Biochemist: The target is an ImmA/IrrE family metallo-endopeptidase from Gemmatimonadota.

Target sequence: MYDGRIEAEATYDTWLFEASFIPSLLLEIRVNAEFDSISAVDLADLYAERFGVLPQVLREGVETLSVHGGLESIVGLNRDLVVHADQGEAHRIQGFLEEVMAHETVHISLDAEHSSSPNWKAAQASDFRFISSVADASPDTEDLAESFGAWLAVRWAGDGITDFLRAIIETAIPARLQYLDDQNFEMYLVVD

Starting minibinder: DDDFRLDEPGGRRPQLSRILRRHYRRRKAERAAADDADAAPYELRPRRALGDDADDLEGLVIRR

Modelled complex:
């Protein structure tokens, strides 16, 4: 499994958990044996819960969630969502954890089909602007993940987003918003 | 003015974590109100652990 502390894949002994989500998704959670059994249960429970709030389309591409110690960035690769527990805890306290998890699970679940598709590239060219500095710095690799989060906020927040922020997003990326609308993603739990 | 970015200093990001958790809590409450025995959004089960600590987790099931 990937470990950001060494910037490489390595083999670890792990505590192993299976998370079963409604309607029928399975996630294997692997907690590095550097944690004791009680901490491993608490970590697996925390990240199963936070993974479970993501829309189904983002969860479906993820096979495993791996937990190491340390402050290294949360990263999605090889159908594995890798979390470093000190960074995950910092994001949880800041109220930012689900946003990071959504961004990284876009890389796992959506990049292969969408990030280089002709219609996505046409939408990017039509809009000109980028919603964030991360998307602007790396449009081929980060813009889809950043735009998906903005799309969620505009389309699914209801009264949870201000008219000001809605207008900013709709002005900056209207063609990309339409592209995402047109995919008809499976959006359980955020849909009725 | 037109180049405002969500991640700039002084910018206002959508509260995506709050939005997603609001939907999660609402759906969980709706399923519980329906008196559905399978209302939990997820179930967590330890699988066979490597090493001597496997007995600490025996029979544990968490439903959320």

All structures and binding effects discussed here are predictions, and none has been measured.

What does R12Y do in the loop before the binder's helix?

Structural biologist: It is about level with the start by the score, so Arg12 stays. The arginine only grazes the target's Leu165, whereas tyrosine rests against Glu99 and Gly149 and hydrogen-bonds to Glu99. The binder's Arg5 and Asp7 lose hydrogen bonds to the target backbone, which may offset that gain.

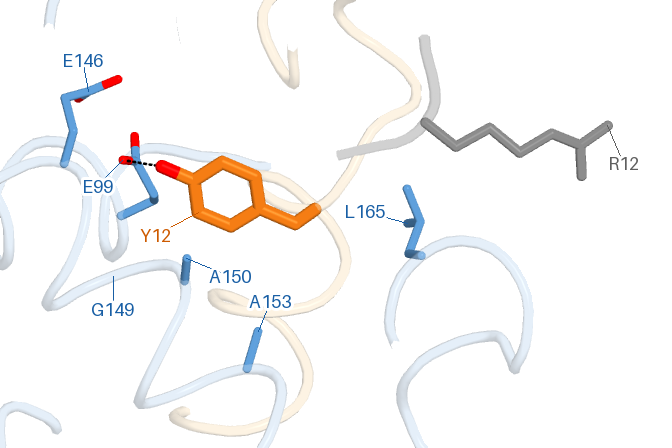
R12Y, with the old side chain gray, the new one orange and target residues including Glu99, Gly149 and Leu165 blue. In every panel, a dashed line is a polar contact in that particular model; a bond that most other predictions lack is treated as absent in the text.

Biochemist: How about I19K, in the helix?

Structural biologist: That variant is inferior by the score. Ile19 sits against the target's Ala153 and Ala157, and the lysine version has no reliable modelled position. A charged group probably suits this small nonpolar patch poorly.

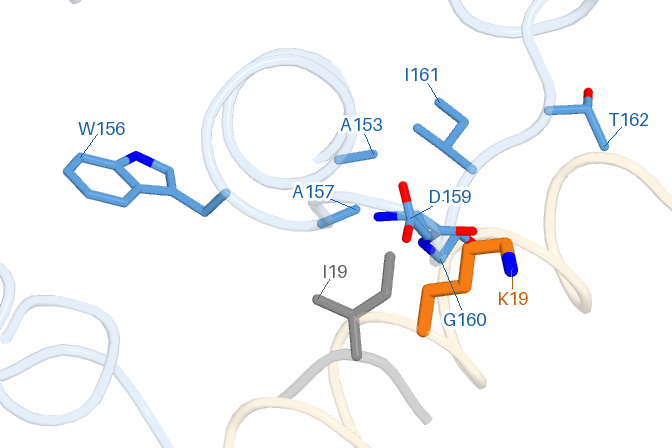
I19K beside target residues Ala153, Trp156 and Ala157.

Biochemist: And L44N, in the binder's first strand?

Structural biologist: By the score, it is inferior. Leu44 nestles among the target's Phe17, Ala19, Ala44 and Asp45. The variant's arrangement is uncertain, but polar asparagine is presumably a poor substitute in that packing.

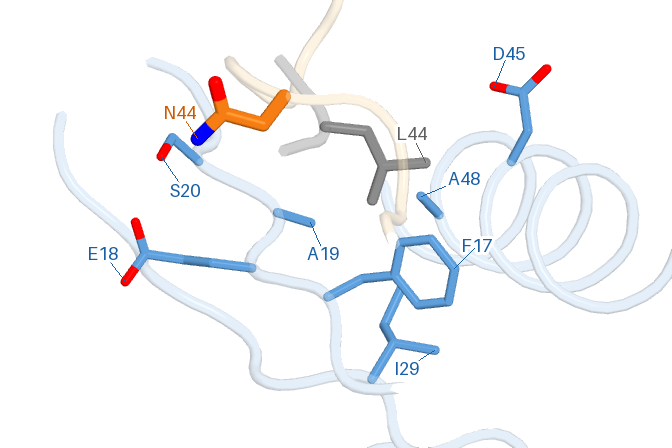
L44N with the target's Phe17, Ala19 and Asp45.

Biochemist: What happens with L20I in the helix?

Structural biologist: It comes out inferior by the score. Leu20 only brushes the target around Val53 and Pro55, and the variant cannot be placed with confidence, so the contacts don't explain the drop.

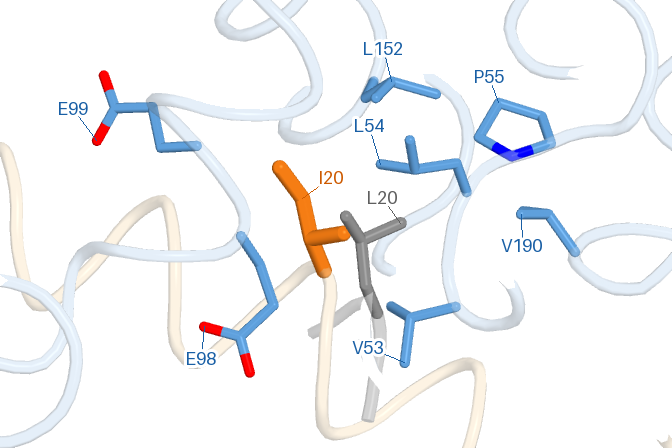
L20I near target residues Val53, Leu54 and Pro55.

Biochemist: A turn further along, what does Y24K do?

Structural biologist: Lysine is inferior by the score. Tyr24 lies against the target's Val53 and Leu189, and its ring may cover them better than a flexible, charged chain can. Where the lysine would sit is unclear.

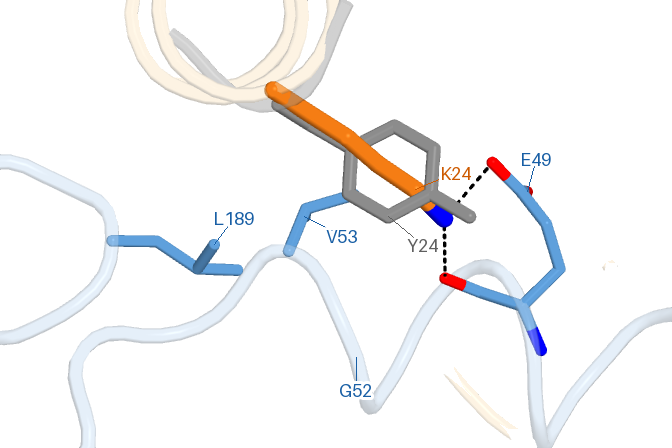
Y24K with the target's Val53 and Leu189.

Biochemist: How does R21F fare, also in the helix?

Structural biologist: It roughly ties by the score, so the start remains the best design so far. Arg21 forms a salt bridge with the target's Glu98 but lies near the like-charged Arg50. Phenylalanine touches both and adds Val53. Losing an attraction and a repulsion together may even out.

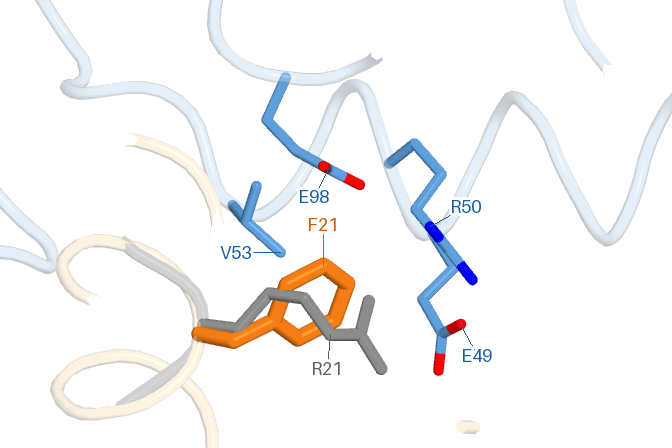
R21F beside target residues Arg50, Val53 and Glu98.

Biochemist: What about L57W, in the loop between the binder's strands?

Structural biologist: This change is superior by the score and is carried forward. Tryptophan keeps leucine's contacts with the target's Trp15, Phe17 and Val41 and adds a hydrogen bond to Ser37. A broad ring with an NH donor plausibly suits a hydrophobic patch with a polar edge. Elsewhere, the binder's Arg48 gains hydrogen bonds to the target's Thr14, while its Leu60 and Ile62 lose their packing.

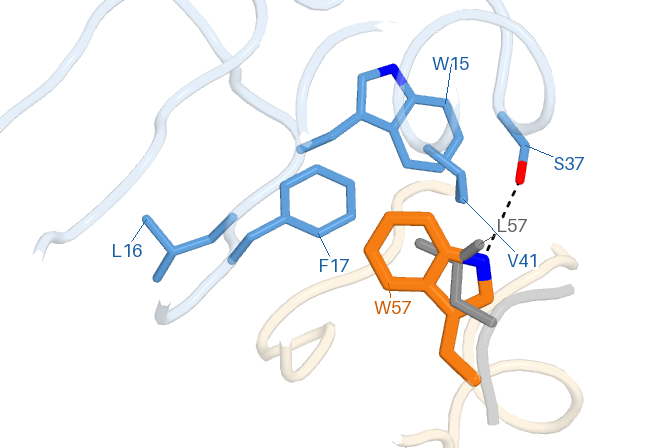
L57W among the target's Trp15, Phe17, Ser37 and Val41.

Biochemist: With Trp57 in place, what does L20R do in the helix?

Structural biologist: It is far inferior by the score. In the best design so far, Leu20 leans on the target's Pro55. The arginine variant has no dependable pose, but since isoleucine also loses ground, I infer that both leucine's shape and its nonpolar character matter.

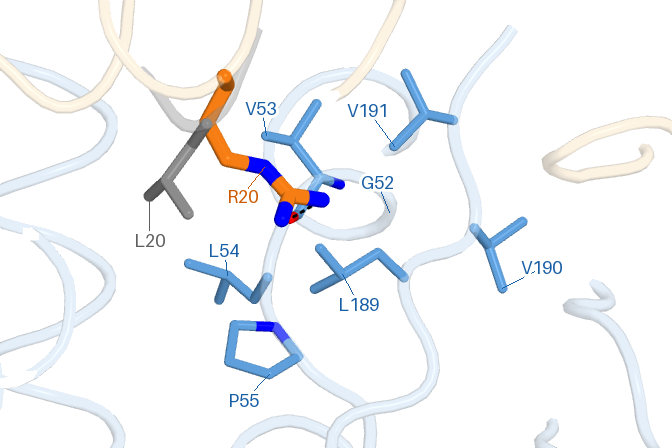
L20R near target residues Val53, Pro55 and Val190.

Biochemist: And Y24H, in the same helix?

Structural biologist: By the score, histidine is far inferior. Tyr24 now contacts the target's Glu49, Gly52 and Val53, while the variant's placement is unresolved. Together with the lysine result, this suggests a need for tyrosine's larger, more hydrophobic ring.

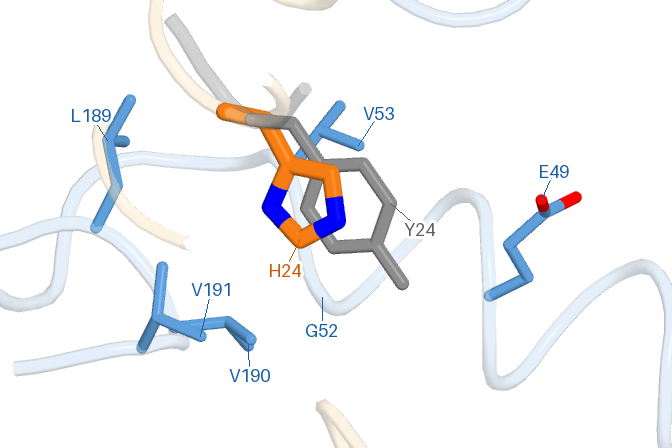
Y24H with the target's Glu49, Gly52 and Val53.

Biochemist: What comes of P46V in the first strand?

Structural biologist: The variant is superior by the score and becomes the best design so far. Proline touches the target's Phe17, and valine reaches Trp15 as well. The binder's Asp53 and Trp57 also gain contacts with the target's Ser37. Valine favors an extended backbone, so it may steady this strand as it pairs with the target's.

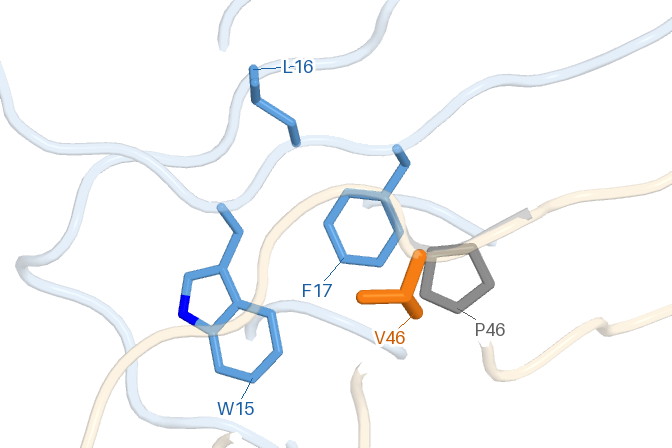
P46V beside target residues Trp15, Leu16 and Phe17.

Biochemist: Further along that strand, how does R48Y do?

Structural biologist: It proves far inferior by the score. Arg48 hydrogen-bonds to the target's Thr14 and pairs backbone to backbone with Leu16. Tyrosine trades these for packing on Trp15, which the binder's Val46 and Ala49 no longer contact. The end of the strand probably loses an anchor.

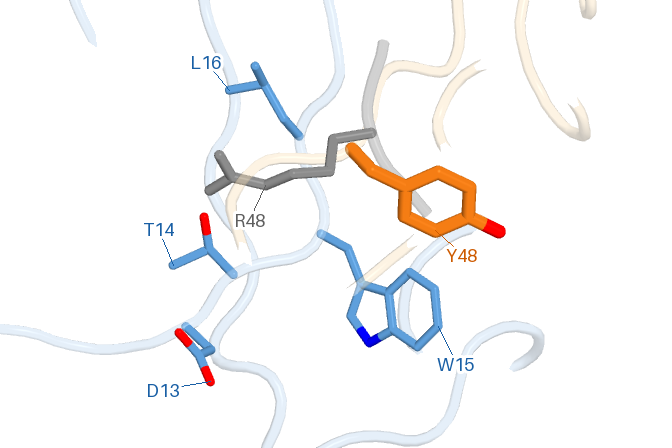
R48Y with the target's Thr14, Trp15 and Leu16.

Biochemist: What about R5Y, in the binder's opening loop?

Structural biologist: The score is essentially unchanged, and Arg5 stays. Its salt bridge to the target's Asp136 becomes a hydrogen bond, and the ring keeps the Ser132 contact while lying against Phe130 and Ser133. The two arrangements seem comparable.

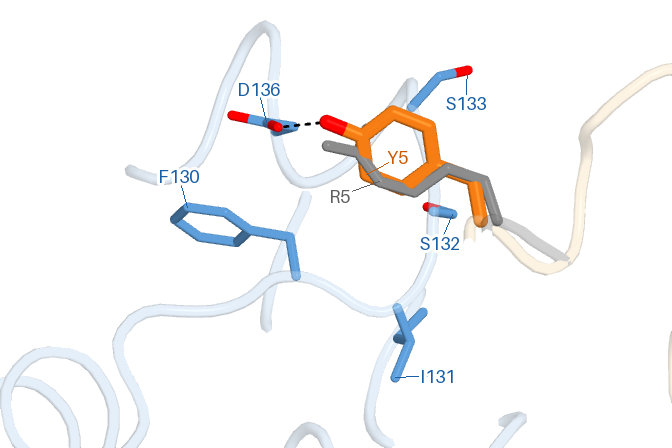
R5Y near target residues Phe130, Ser132 and Asp136.

Biochemist: And L50N, just past the first strand?

Structural biologist: That one is far inferior by the score. Leu50 fits against the target's Asp13, Thr14, Trp15 and Ala33. Asparagine hydrogen-bonds to the Thr14 backbone but packs only against Trp15, so lost nonpolar coverage is a likely cause. The binder also loses Val46's contact with Trp15 and Trp57's hydrogen bond to Ser37.

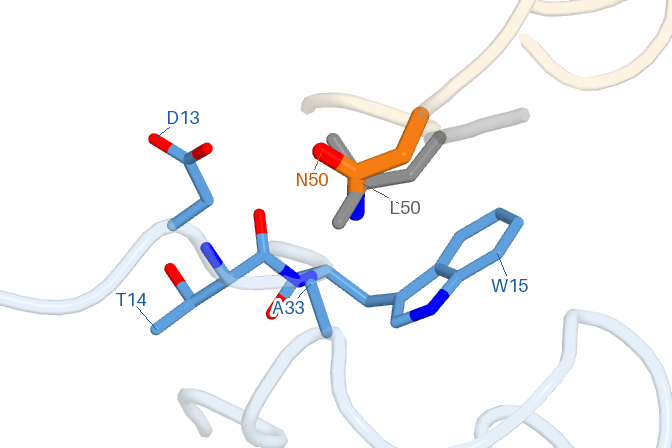
L50N among the target's Asp13, Thr14, Trp15 and Ala33.

Biochemist: Back in the opening loop, what does D7T do?

Structural biologist: Threonine is inferior by the score. Asp7 hydrogen-bonds to the target's Ser133 side chain and to the backbone of Ser133 and Val134, whereas threonine hardly reaches that segment. The binder's Arg5 also loses its salt bridge, and Leu6 its backbone pairing with the target's Ile131, suggesting that aspartate holds the loop in place.

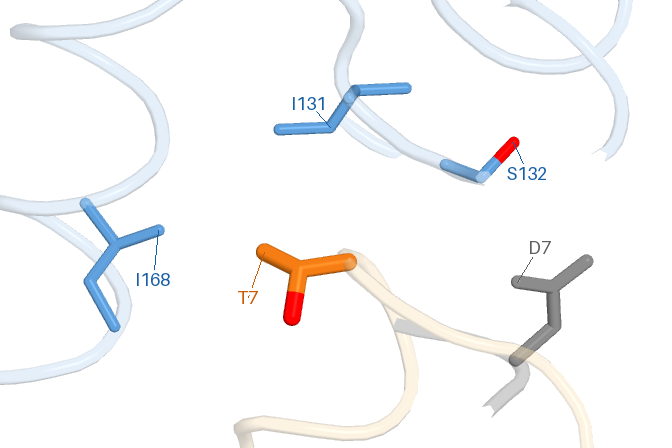
D7T beside target residues Ile131, Ser132 and Ile168.

Biochemist: How does L50F fare in the loop between the strands?

Structural biologist: By the score, it is inferior. Phenylalanine meets the same target residues as leucine, but Val46 and Trp57 in the binder lose the same contacts as with asparagine. Leucine's particular shape may let those neighbors settle.

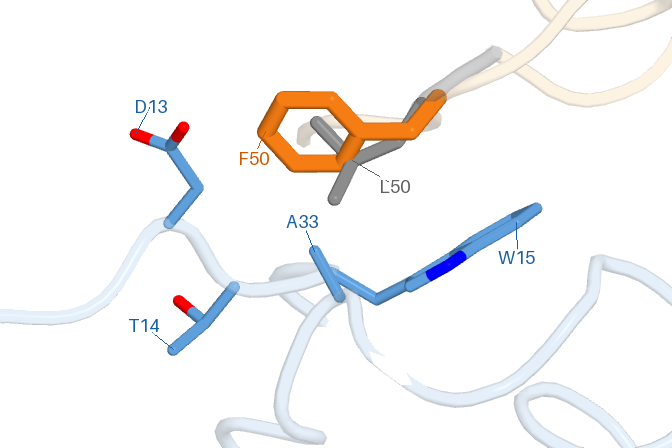
L50F with the target's Asp13, Thr14, Trp15 and Ala33.

Biochemist: What about P41M, where the first strand begins?

Structural biologist: It is superior by the score and is kept. Methionine preserves proline's backbone hydrogen bond with the target's Ile22 and also packs against that residue. This nonpolar contact may outweigh the loss of the binder's Arg26 salt bridge to Asp192 and of Val46's contact with Trp15.

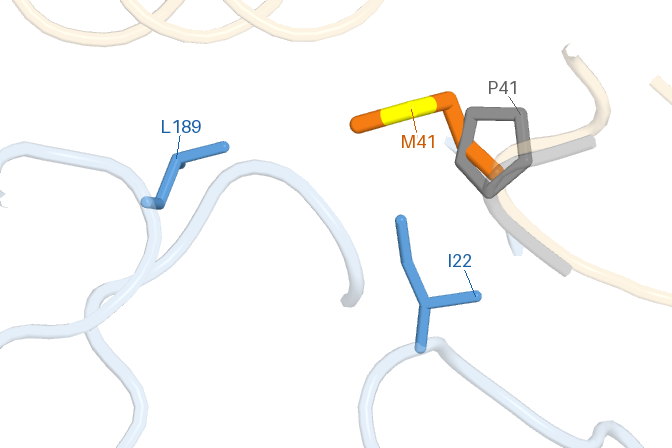
P41M near target residues Ile22 and Leu189.

Biochemist: Which design is best overall?

Structural biologist: The one carrying L57W, P46V and P41M. It is far superior to the start by the score, and its interface is predicted with confidence.

Its sequence is: DDDFRLDEPGGRRPQLSRILRRHYRRRKAERAAADDADAAMYELRVRRALGDDADDWEGLVIRR

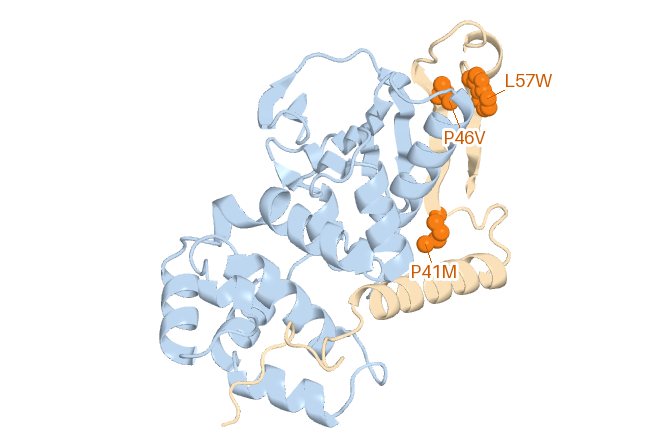
The whole final complex, with the target pale blue, the binder pale orange and the side chains from P41M, P46V and L57W as orange spheres.

Biochemist: So what does this target want from a binder?

Structural biologist: The predictions favor a strand, binder positions 41 to 48, that pairs with the target's backbone from Leu16 to Ile22. Along it they prefer methionine at 41 and valine at 46 to proline, with nonpolar leucine at 44 and hydrogen-bonding arginine at 48. In the next loop, the binder's Leu50 and Trp57 cover the surface around the target's Trp15.

In the helix, they favor nonpolar Ile19 and Leu20 and aromatic Tyr24, and in the opening loop, Asp7 as a hydrogen-bond acceptor. Binder positions 5, 12 and 21 each tolerate an aromatic replacement without clear gain.

They argue against positive charge at 19, 20 or 24, asparagine at 44 or 50, tyrosine at 48 and threonine at 7. Even similar side chains, such as isoleucine at 20, histidine at 24 and phenylalanine at 50, lose ground, so predicted binding appears to depend on shape as well as chemical class.